The target is the phage XkdN-like tail assembly chaperone protein (TAC) from Clostridium.

Target sequence: MARVYDIISRLENGNQKPVIKLDAEHEFKINNSKAAAFKIMALADDENVKEDERLEKIIKVGLGEEAFKYIESLKLSMPNYTLVINTIMAAIGDVELEEIEKEAKKERKNPRK

Starting minibinder: NDEEEEREDLERFLKVMIRYLERIFDENLDNPEALFRLLVIATIQMVRARYFGLDEAGDRFDRLRRRIKERMQ

Here is the predicted structure of the unmutated complex.
Amino acid sequence: MARVYDIISRLENGNQKPVIKLDAEHEFKINNSKAAAFKIMALADDENVKEDERLEKIIKVGLGEEAFKYIESLKLSMPNYTLVINTIMAAIGDVELEEIEKEAKKERKNPRK
Amino acid sequence: NDEEEEREDLERFLKVMIRYLERIFDENLDNPEALFRLLVIATIQMVRARYFGLDEAGDRFDRLRRRIKERMQ
Repeated sequence: MARVYDIISRLENGNQKPVIKLDAEHEFKINNSKAAAFKIMALADDENVKEDERLEKIIKVGLGEEAFKYIESLKLSMPNYTLVINTIMAAIGDVELEEIEKEAKKERKNPRK
Repeated sequence: NDEEEEREDLERFLKVMIRYLERIFDENLDNPEALFRLLVIATIQMVRARYFGLDEAGDRFDRLRRRIKERMQ
């Protein structure tokens, strides 16, 4: 077996906040704590939050106010906005984006009616 | 037009994701950490789907979210 496992690096990586790099000048930490996850779940059930505001608040919890303002300034297309959301989701939910994207591409090739 | 195509592409992607998450839920009924992660994911996707006007997908994520919460209790 040629693999070397670095347990110390994996422990540190598990406690470090991941980052989203939007461009060369803008890199933001993603808040993947359990506290952030609880806040996000509470936003979904908060009757005082309008439906069209929930997603923006999730981005603010996950990336912070500065990152949100920058993202809004980019006027992203739906696909690129989706990429931002998927990145937050992957960081908080510990999900492999590549696996989900692979399944989605298979569905486009062989769509169900 | 481009906006309509993007919405249809997103909807197809979300349908694949819903089925994938439902499978993972069924495979992890006794795994509290996996259920918690699935709950976070389903919540985010429900909100995203509804933000883009994909209410059917949003409702399906909401039903999955509620099923996960029931299992965790």

All structures and shifts in binding described here are computed predictions, and none has been checked by experiment.

The first trial makes Leu39→Gly in helix 2 of the binder, where the leucine rests against the target's Met41. Predicted affinity is about the same. Glycine hardly reaches Met41, so this hydrophobic contact seems dispensable. The starting design remains the template, the best design so far, on which each trial is built and against which it is judged.

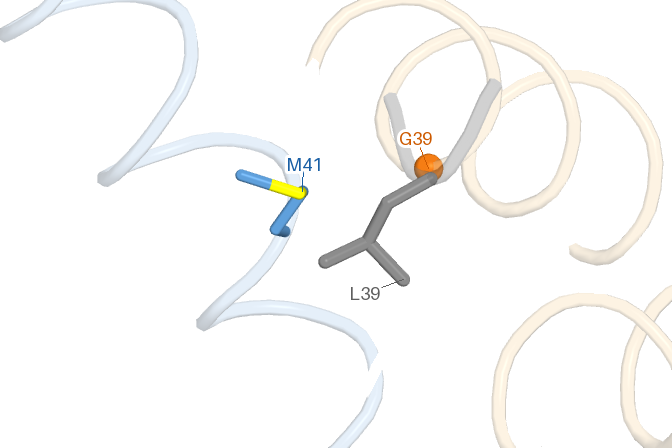
Leu39→Gly beside the target's Met41, with the old side chain gray, the new one orange and target residues blue. In every panel, a dashed line is a polar contact in that particular model; the description keeps to bonds found in a majority of the models.

Next comes Glu8→Lys + Arg12→Ala + Val40→Ala. In helix 1, Glu8 has no steady contact and Arg12 only grazes the target's Glu107 and Arg108; in helix 2, Val40 packs against the target's Ala37, Met41 and Ile92. Predicted affinity is higher, and all three changes enter the template. Lys8 now lies against Arg108, Ala12 against Glu107 and Arg108, and Ala40 keeps Met41, while the binder's Glu5 gains a salt bridge to Arg108. Removing a long, positive side chain at 12 may let Arg108 settle against the helix, but the three contributions cannot be separated.

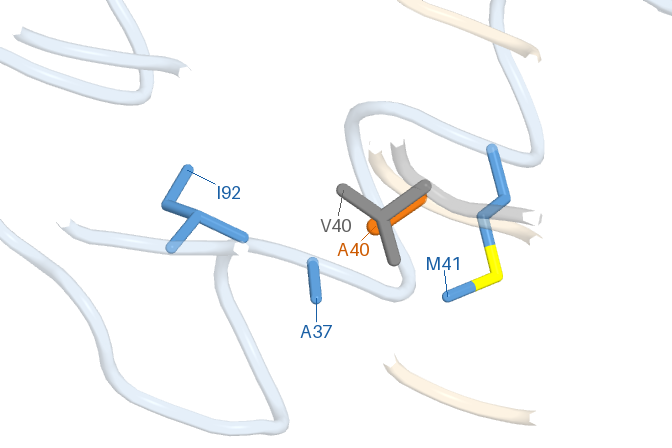
Val40→Ala with the target's Ala37, Met41 and Ile92.

Arg23→Lys alters a helix 1 residue that makes no lasting contact with the target. Predicted affinity is essentially unchanged, and the template stays. Lysine finds no partner either, as one might expect of a charge-preserving swap outside the interface.

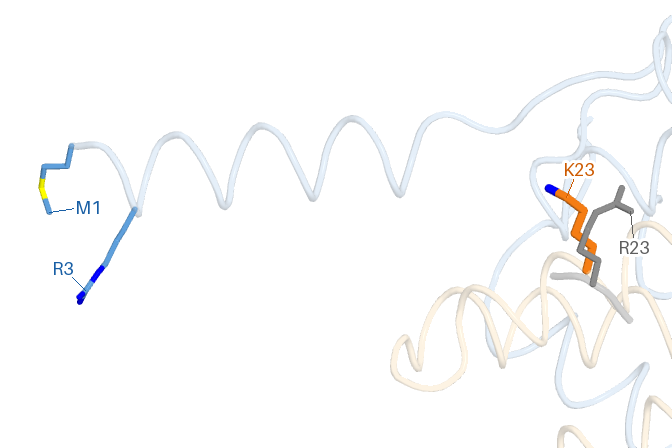
Arg23→Lys with the target's Met1 and Arg3.

Leu10→Ile + Ile44→Leu + Val47→Ala involves three aliphatic residues. Leu10 brushes the target's Thr82, Ile44 sits on its Ile40, Ile58 and Met89, and Val47 meets its Arg54, Leu55 and Ile58. The combination leaves predicted affinity about level and is not kept. Ile10 reaches Met78, Leu44 trades Ile40 for Ile85, and Ala47 loses Ile58. These surfaces may accept several nonpolar shapes, or gains and losses may cancel.

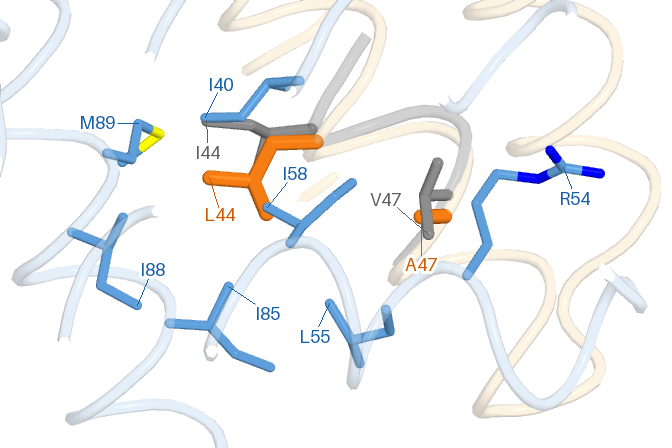
Ile44→Leu + Val47→Ala among target residues including Ile40, Leu55, Ile58, Ile85 and Met89.

In Arg48→Ser, the helix 2 arginine being replaced packs on the target's Ile85 and hydrogen-bonds to its Asn86. Predicted affinity is much higher, and this becomes the template. Serine only skims the target's Leu55 and Ile85, and the binder's Gln45 takes over the hydrogen bond to Asn86. Since serine offers so little itself, the likely benefit is relief: a bulky, charged group no longer has to fit beside a hydrophobic patch.

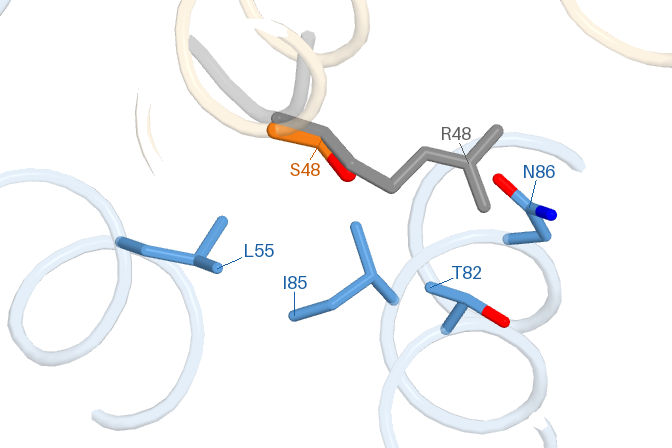
Arg48→Ser with the target's Leu55, Thr82, Ile85 and Asn86.

The next trial combines Glu6→Ile + Phe13→Tyr + Ile44→Pro. Glu6 touches the target's Pro79, Phe13 nestles among its Asn86, Leu97, Ile100 and Ala104, and Ile44 contacts its Ile40, Ile58 and Met89. The result is a much lower predicted affinity, and the changes are dropped. Ile6 adds Met78, Tyr13 hydrogen-bonds to Asn86 and reaches Glu101 but loses Leu97, and Pro44 retains only Met89. Proline is the natural suspect, since it breaks backbone hydrogen bonding within a helix, though the tyrosine hydroxyl could also be costly.

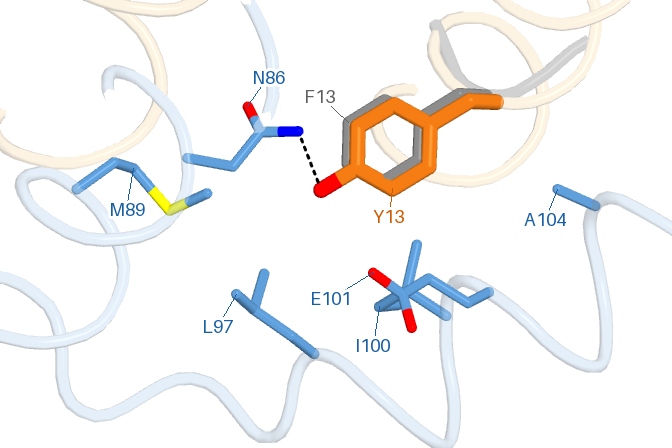
Phe13→Tyr among target residues including Asn86, Leu97, Ile100 and Ala104.

Gln45→Met replaces the helix 2 residue that hydrogen-bonds to the target's Asn86. Predicted affinity barely moves, so the template keeps glutamine. Methionine gives up that bond and packs against the target's Met89, plausibly an even exchange. It also suggests that the new hydrogen bond was not the main benefit of Ser48.

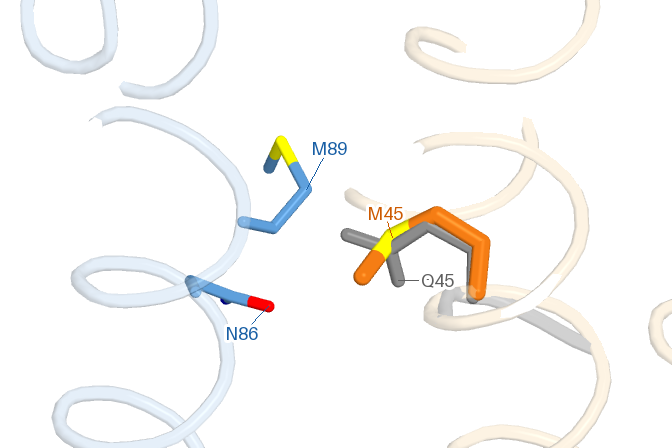
Gln45→Met with the target's Asn86 and Met89.

Ala12→Asp returns to helix 1, where the alanine fits against the target's Glu107 and Arg108. Predicted affinity is lower, and alanine stays. Aspartate forms no salt bridge and scarcely touches Arg108. The binder's Lys8 and the backbone of its Glu5 lose their contacts with Arg108, and its Phe13 loses Leu97. A carboxylate so near Glu107 may be repelled, loosening this stretch of helix.

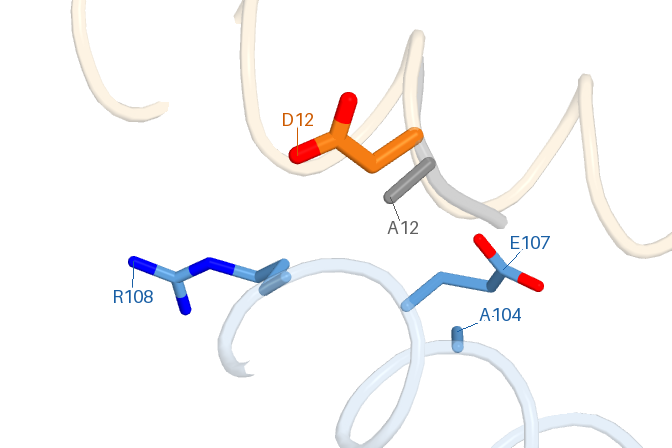
Ala12→Asp with the target's Ala104, Glu107 and Arg108.

Lys69→Glu reverses a charge in helix 3, where the lysine forms a salt bridge with the target's Asp45. There is no clear shift in predicted affinity, and the template is unchanged. Glu69 puts a like charge near Asp45, but the binder's Arg66 picks up a salt bridge to it, which probably compensates.

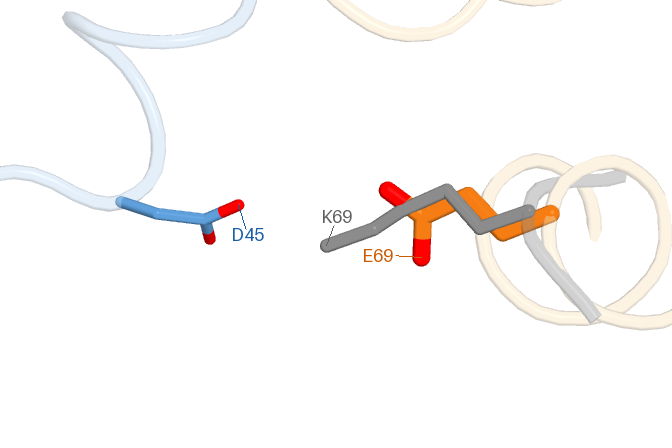
Lys69→Glu beside the target's Asp45.

Phe13→Ala + Met17→Gln + Gln45→Glu comes next. Phe13 contacts the target's Asn86, Leu97, Ile100 and Ala104, Met17 lies on its Met89 and Ile100, and Gln45 bonds to Asn86. Predicted affinity is far lower, and the trial is discarded. Ala13 holds no steady contact, Gln17 just grazes Ile100, and Glu45 packs on Met89 without the hydrogen bond. The binder's Glu5 and Lys8 also let go of Arg108. Stripping two neighboring hydrophobic side chains probably undermines helix 1, although the new charge at 45 may contribute.

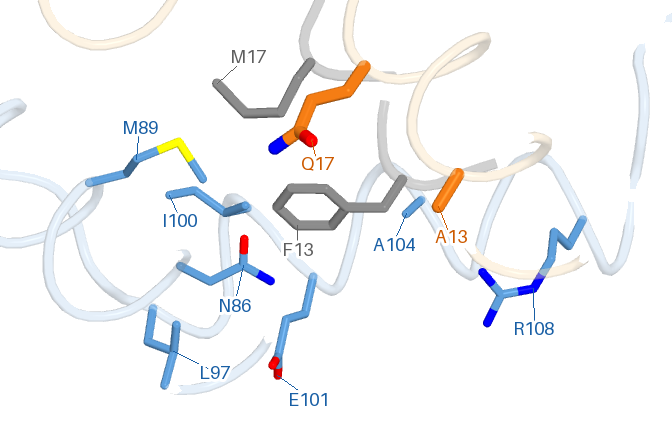
Phe13→Ala + Met17→Gln among target residues including Met89, Leu97, Ile100 and Ala104.

In Glu6→Lys + Phe13→Leu + Phe52→Tyr, Glu6 starts on the target's Pro79, Phe13 in its pocket by Leu97 and Ile100, and Phe52, in helix 2, on its Met78 and Tyr81. This variant has lower predicted affinity and is set aside. Lys6 keeps Pro79, but Leu13 touches only Glu101 and Ala104. Tyr52 retains Met78 and loses Tyr81 while hydrogen-bonding to Thr82. Leucine may fill the pocket too poorly, though the loss cannot be pinned on one change.

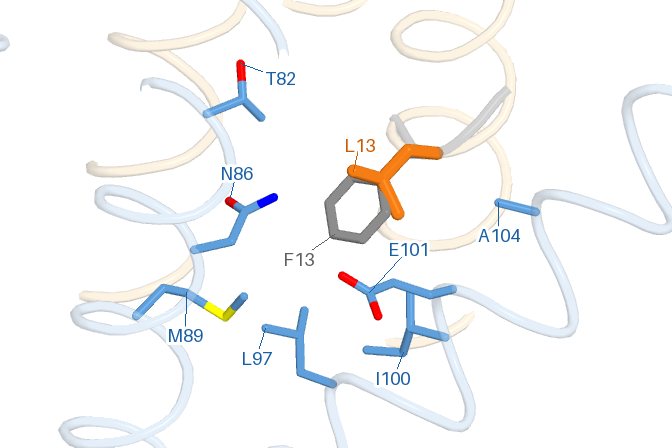
Phe13→Leu among target residues including Leu97, Ile100, Glu101 and Ala104.

The following trial makes Leu10→Asn + Arg19→Asp + Phe52→Leu. Leu10 now packs on the target's Met78, and Phe52 on Met78 and Tyr81. Arg19 forms a salt bridge with the target's Glu107 and lies against its like-charged Arg112. Predicted affinity comes out lower, so the template stands. Neither Asn10 nor Asp19 keeps a steady contact, and Leu52 holds only Met78. Thinner hydrophobic cover there and the missing salt bridge could both be responsible.

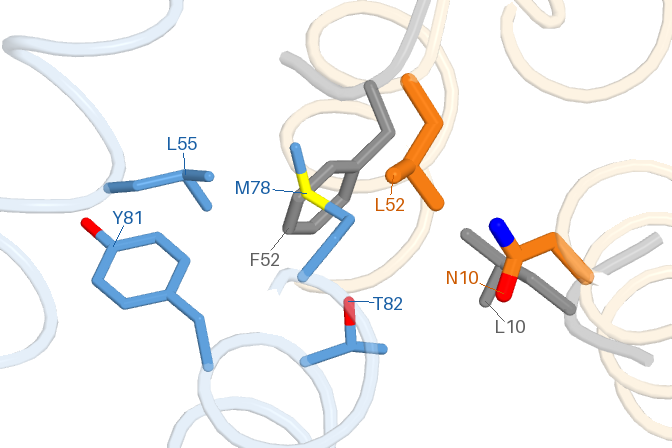
Phe52→Leu + Leu10→Asn with the target's Leu55, Met78, Tyr81 and Thr82.

Ala40→Ser adds a hydroxyl to a residue that, in the current template, only lightly touches the target's Ala37, Met41 and Ile92. Predicted affinity is much the same, and alanine is retained. Serine makes the same faint contacts, so there appears to be room for a small polar group.

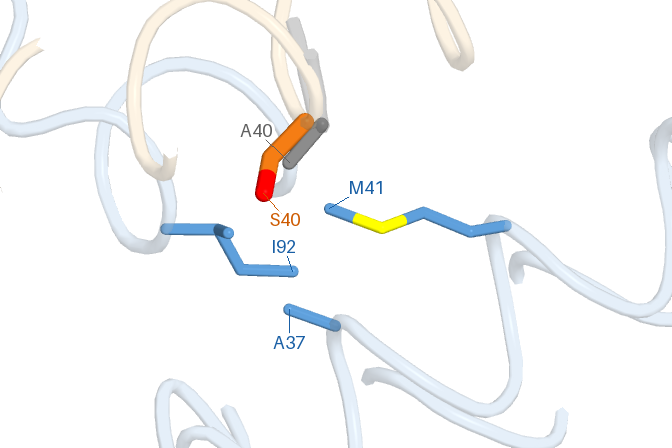
Ala40→Ser with the target's Ala37, Met41 and Ile92.

With Glu6→Phe + Gln45→Lys + Ser48→Gln, the outgoing residues are Glu6 on the target's Pro79, Gln45 bonded to its Asn86, and Ser48 skimming its Leu55 and Ile85. Predicted affinity ends up lower, and none is adopted. Phe6 spreads over Met78, Pro79 and Thr82, Lys45 keeps the hydrogen bond and adds Met89, and Gln48 makes only glancing contacts. Meanwhile the binder's Leu10 loses Met78 and its Ile41 loses Val95. The larger side chains may displace existing packing; crowding at 48 would agree with the arginine result, but is not tested alone here.

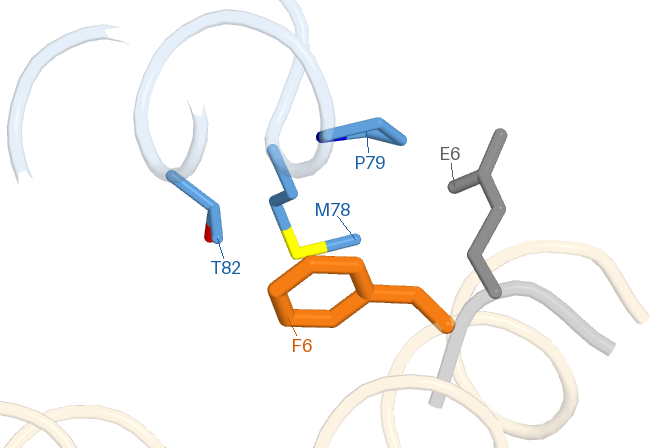
Glu6→Phe with the target's Met78, Pro79 and Thr82.

Val16→Asn + Thr43→Met + Phe52→Asn spans helices 1 and 2. Val16 packs against the target's Glu103, Ala104 and Glu107, Thr43 against its Ile40 and Met41, and Phe52 against its Met78 and Tyr81. Predicted affinity is far lower, and the template is retained. The complex cannot be modelled with confidence, so there are no new contacts to read. Two nonpolar contacts turning polar could explain it, as could extra bulk at 43.

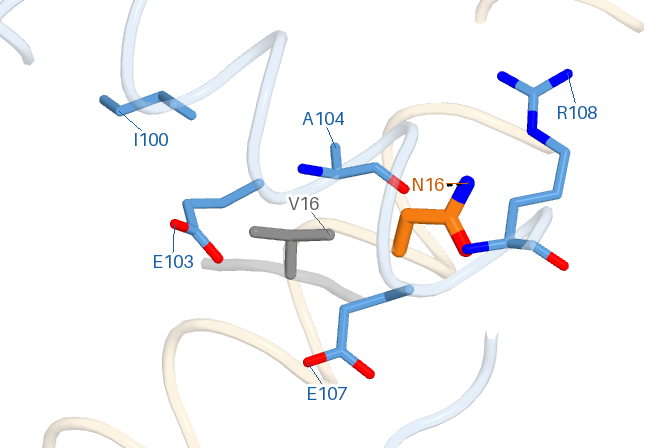
Val16→Asn with target residues including Glu103, Ala104 and Glu107.

Glu5→Gln neutralizes a residue near the start of helix 1 that holds the target's Arg108 through a salt bridge and a backbone hydrogen bond. On its own, this change gives lower predicted affinity, and glutamate stays. Gln5 has no stable contact, and the binder's Lys8 also slips off Arg108. The two side chains are nearly the same shape, which points to the charge as what tethers this end.

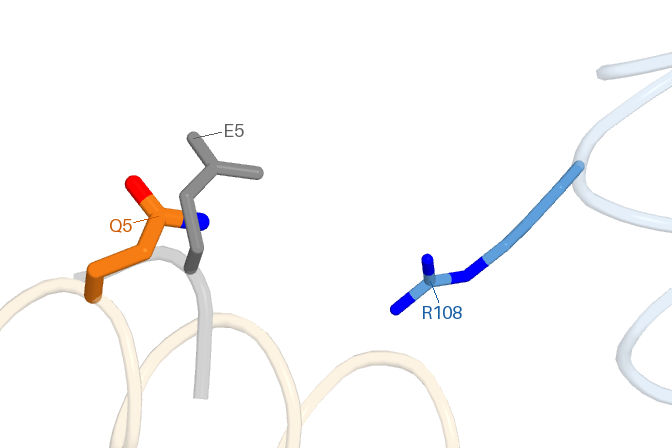
Glu5→Gln beside the target's Arg108.

In Arg7→His + Asp9→Glu + Leu39→Met, Arg7 initially brushes the target's Met78, Asp9 forms a salt bridge with its Arg108, and Leu39 rests on its Met41. Predicted affinity holds roughly steady, and the template is kept. His7 and Met39 reproduce the old contacts, whereas Glu9 barely reaches Arg108. The binder's Glu5 loses its backbone hydrogen bond but keeps its salt bridge, which may be the more important link.

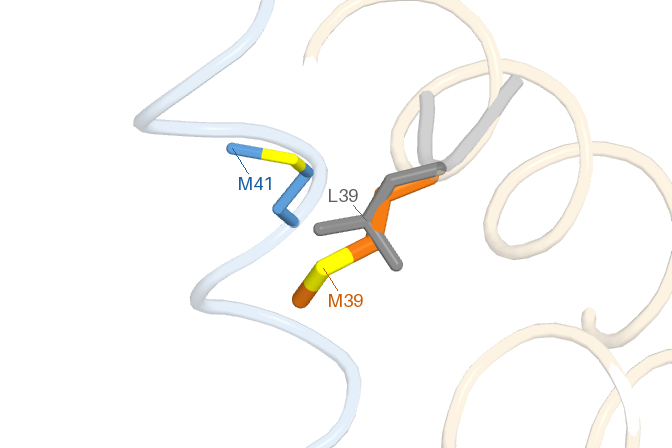
Leu39→Met beside the target's Met41.

The best design overall carries Glu8→Lys + Arg12→Ala + Val40→Ala + Arg48→Ser. Its interface is confidently modelled, and its predicted affinity is much higher than that of the starting design.

Final sequence: NDEEEERKDLEAFLKVMIRYLERIFDENLDNPEALFRLLAIATIQMVSARYFGLDEAGDRFDRLRRRIKERMQ

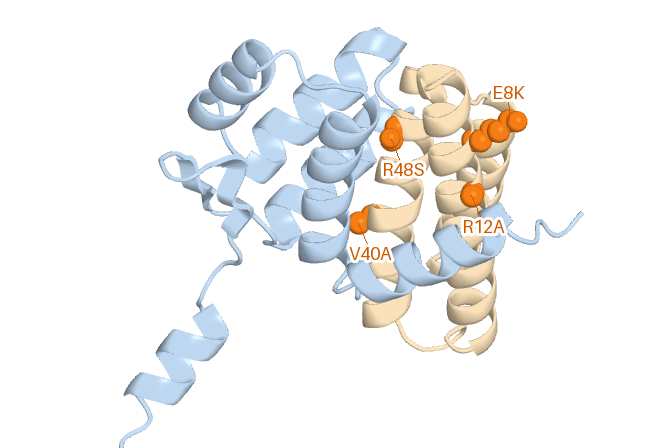
The final complex, with the target pale blue, the binder pale orange and side chains that differ from the start as orange spheres.

For this target, the predictions favor two helices laying nonpolar side chains across its helical surface. From helix 1, the binder's Phe13 and Met17 cover the target's Met89, Leu97, Ile100 and Ala104, with Val16 alongside. From helix 2, Ile41, Ile44 and Val47 meet the patch formed by the target's Ile40, Leu55, Ile58, Met89 and Val95, while Tyr51 and Phe52, helped by Leu10, cover its Met78 and Tyr81. Every variant replacing Phe13 or Phe52 has lower predicted affinity, though always with other changes present.

The clearest preferences are for a small residue at binder position 48, where serine far outdoes arginine, and a negative charge at 5 to pair with the target's Arg108. Alanine suits position 12, and alanine or serine fits at 40. Positions 23, 39 and 69 tolerate the substitutions tried, and 45 accepts glutamine or methionine. The predictions argue against a long, charged side chain at 48, aspartate at 12 and loss of the charge at 5. Less directly, they disfavor proline within helix 2 and small or polar replacements for the hydrophobic residues at 10, 13, 16, 17 and 52.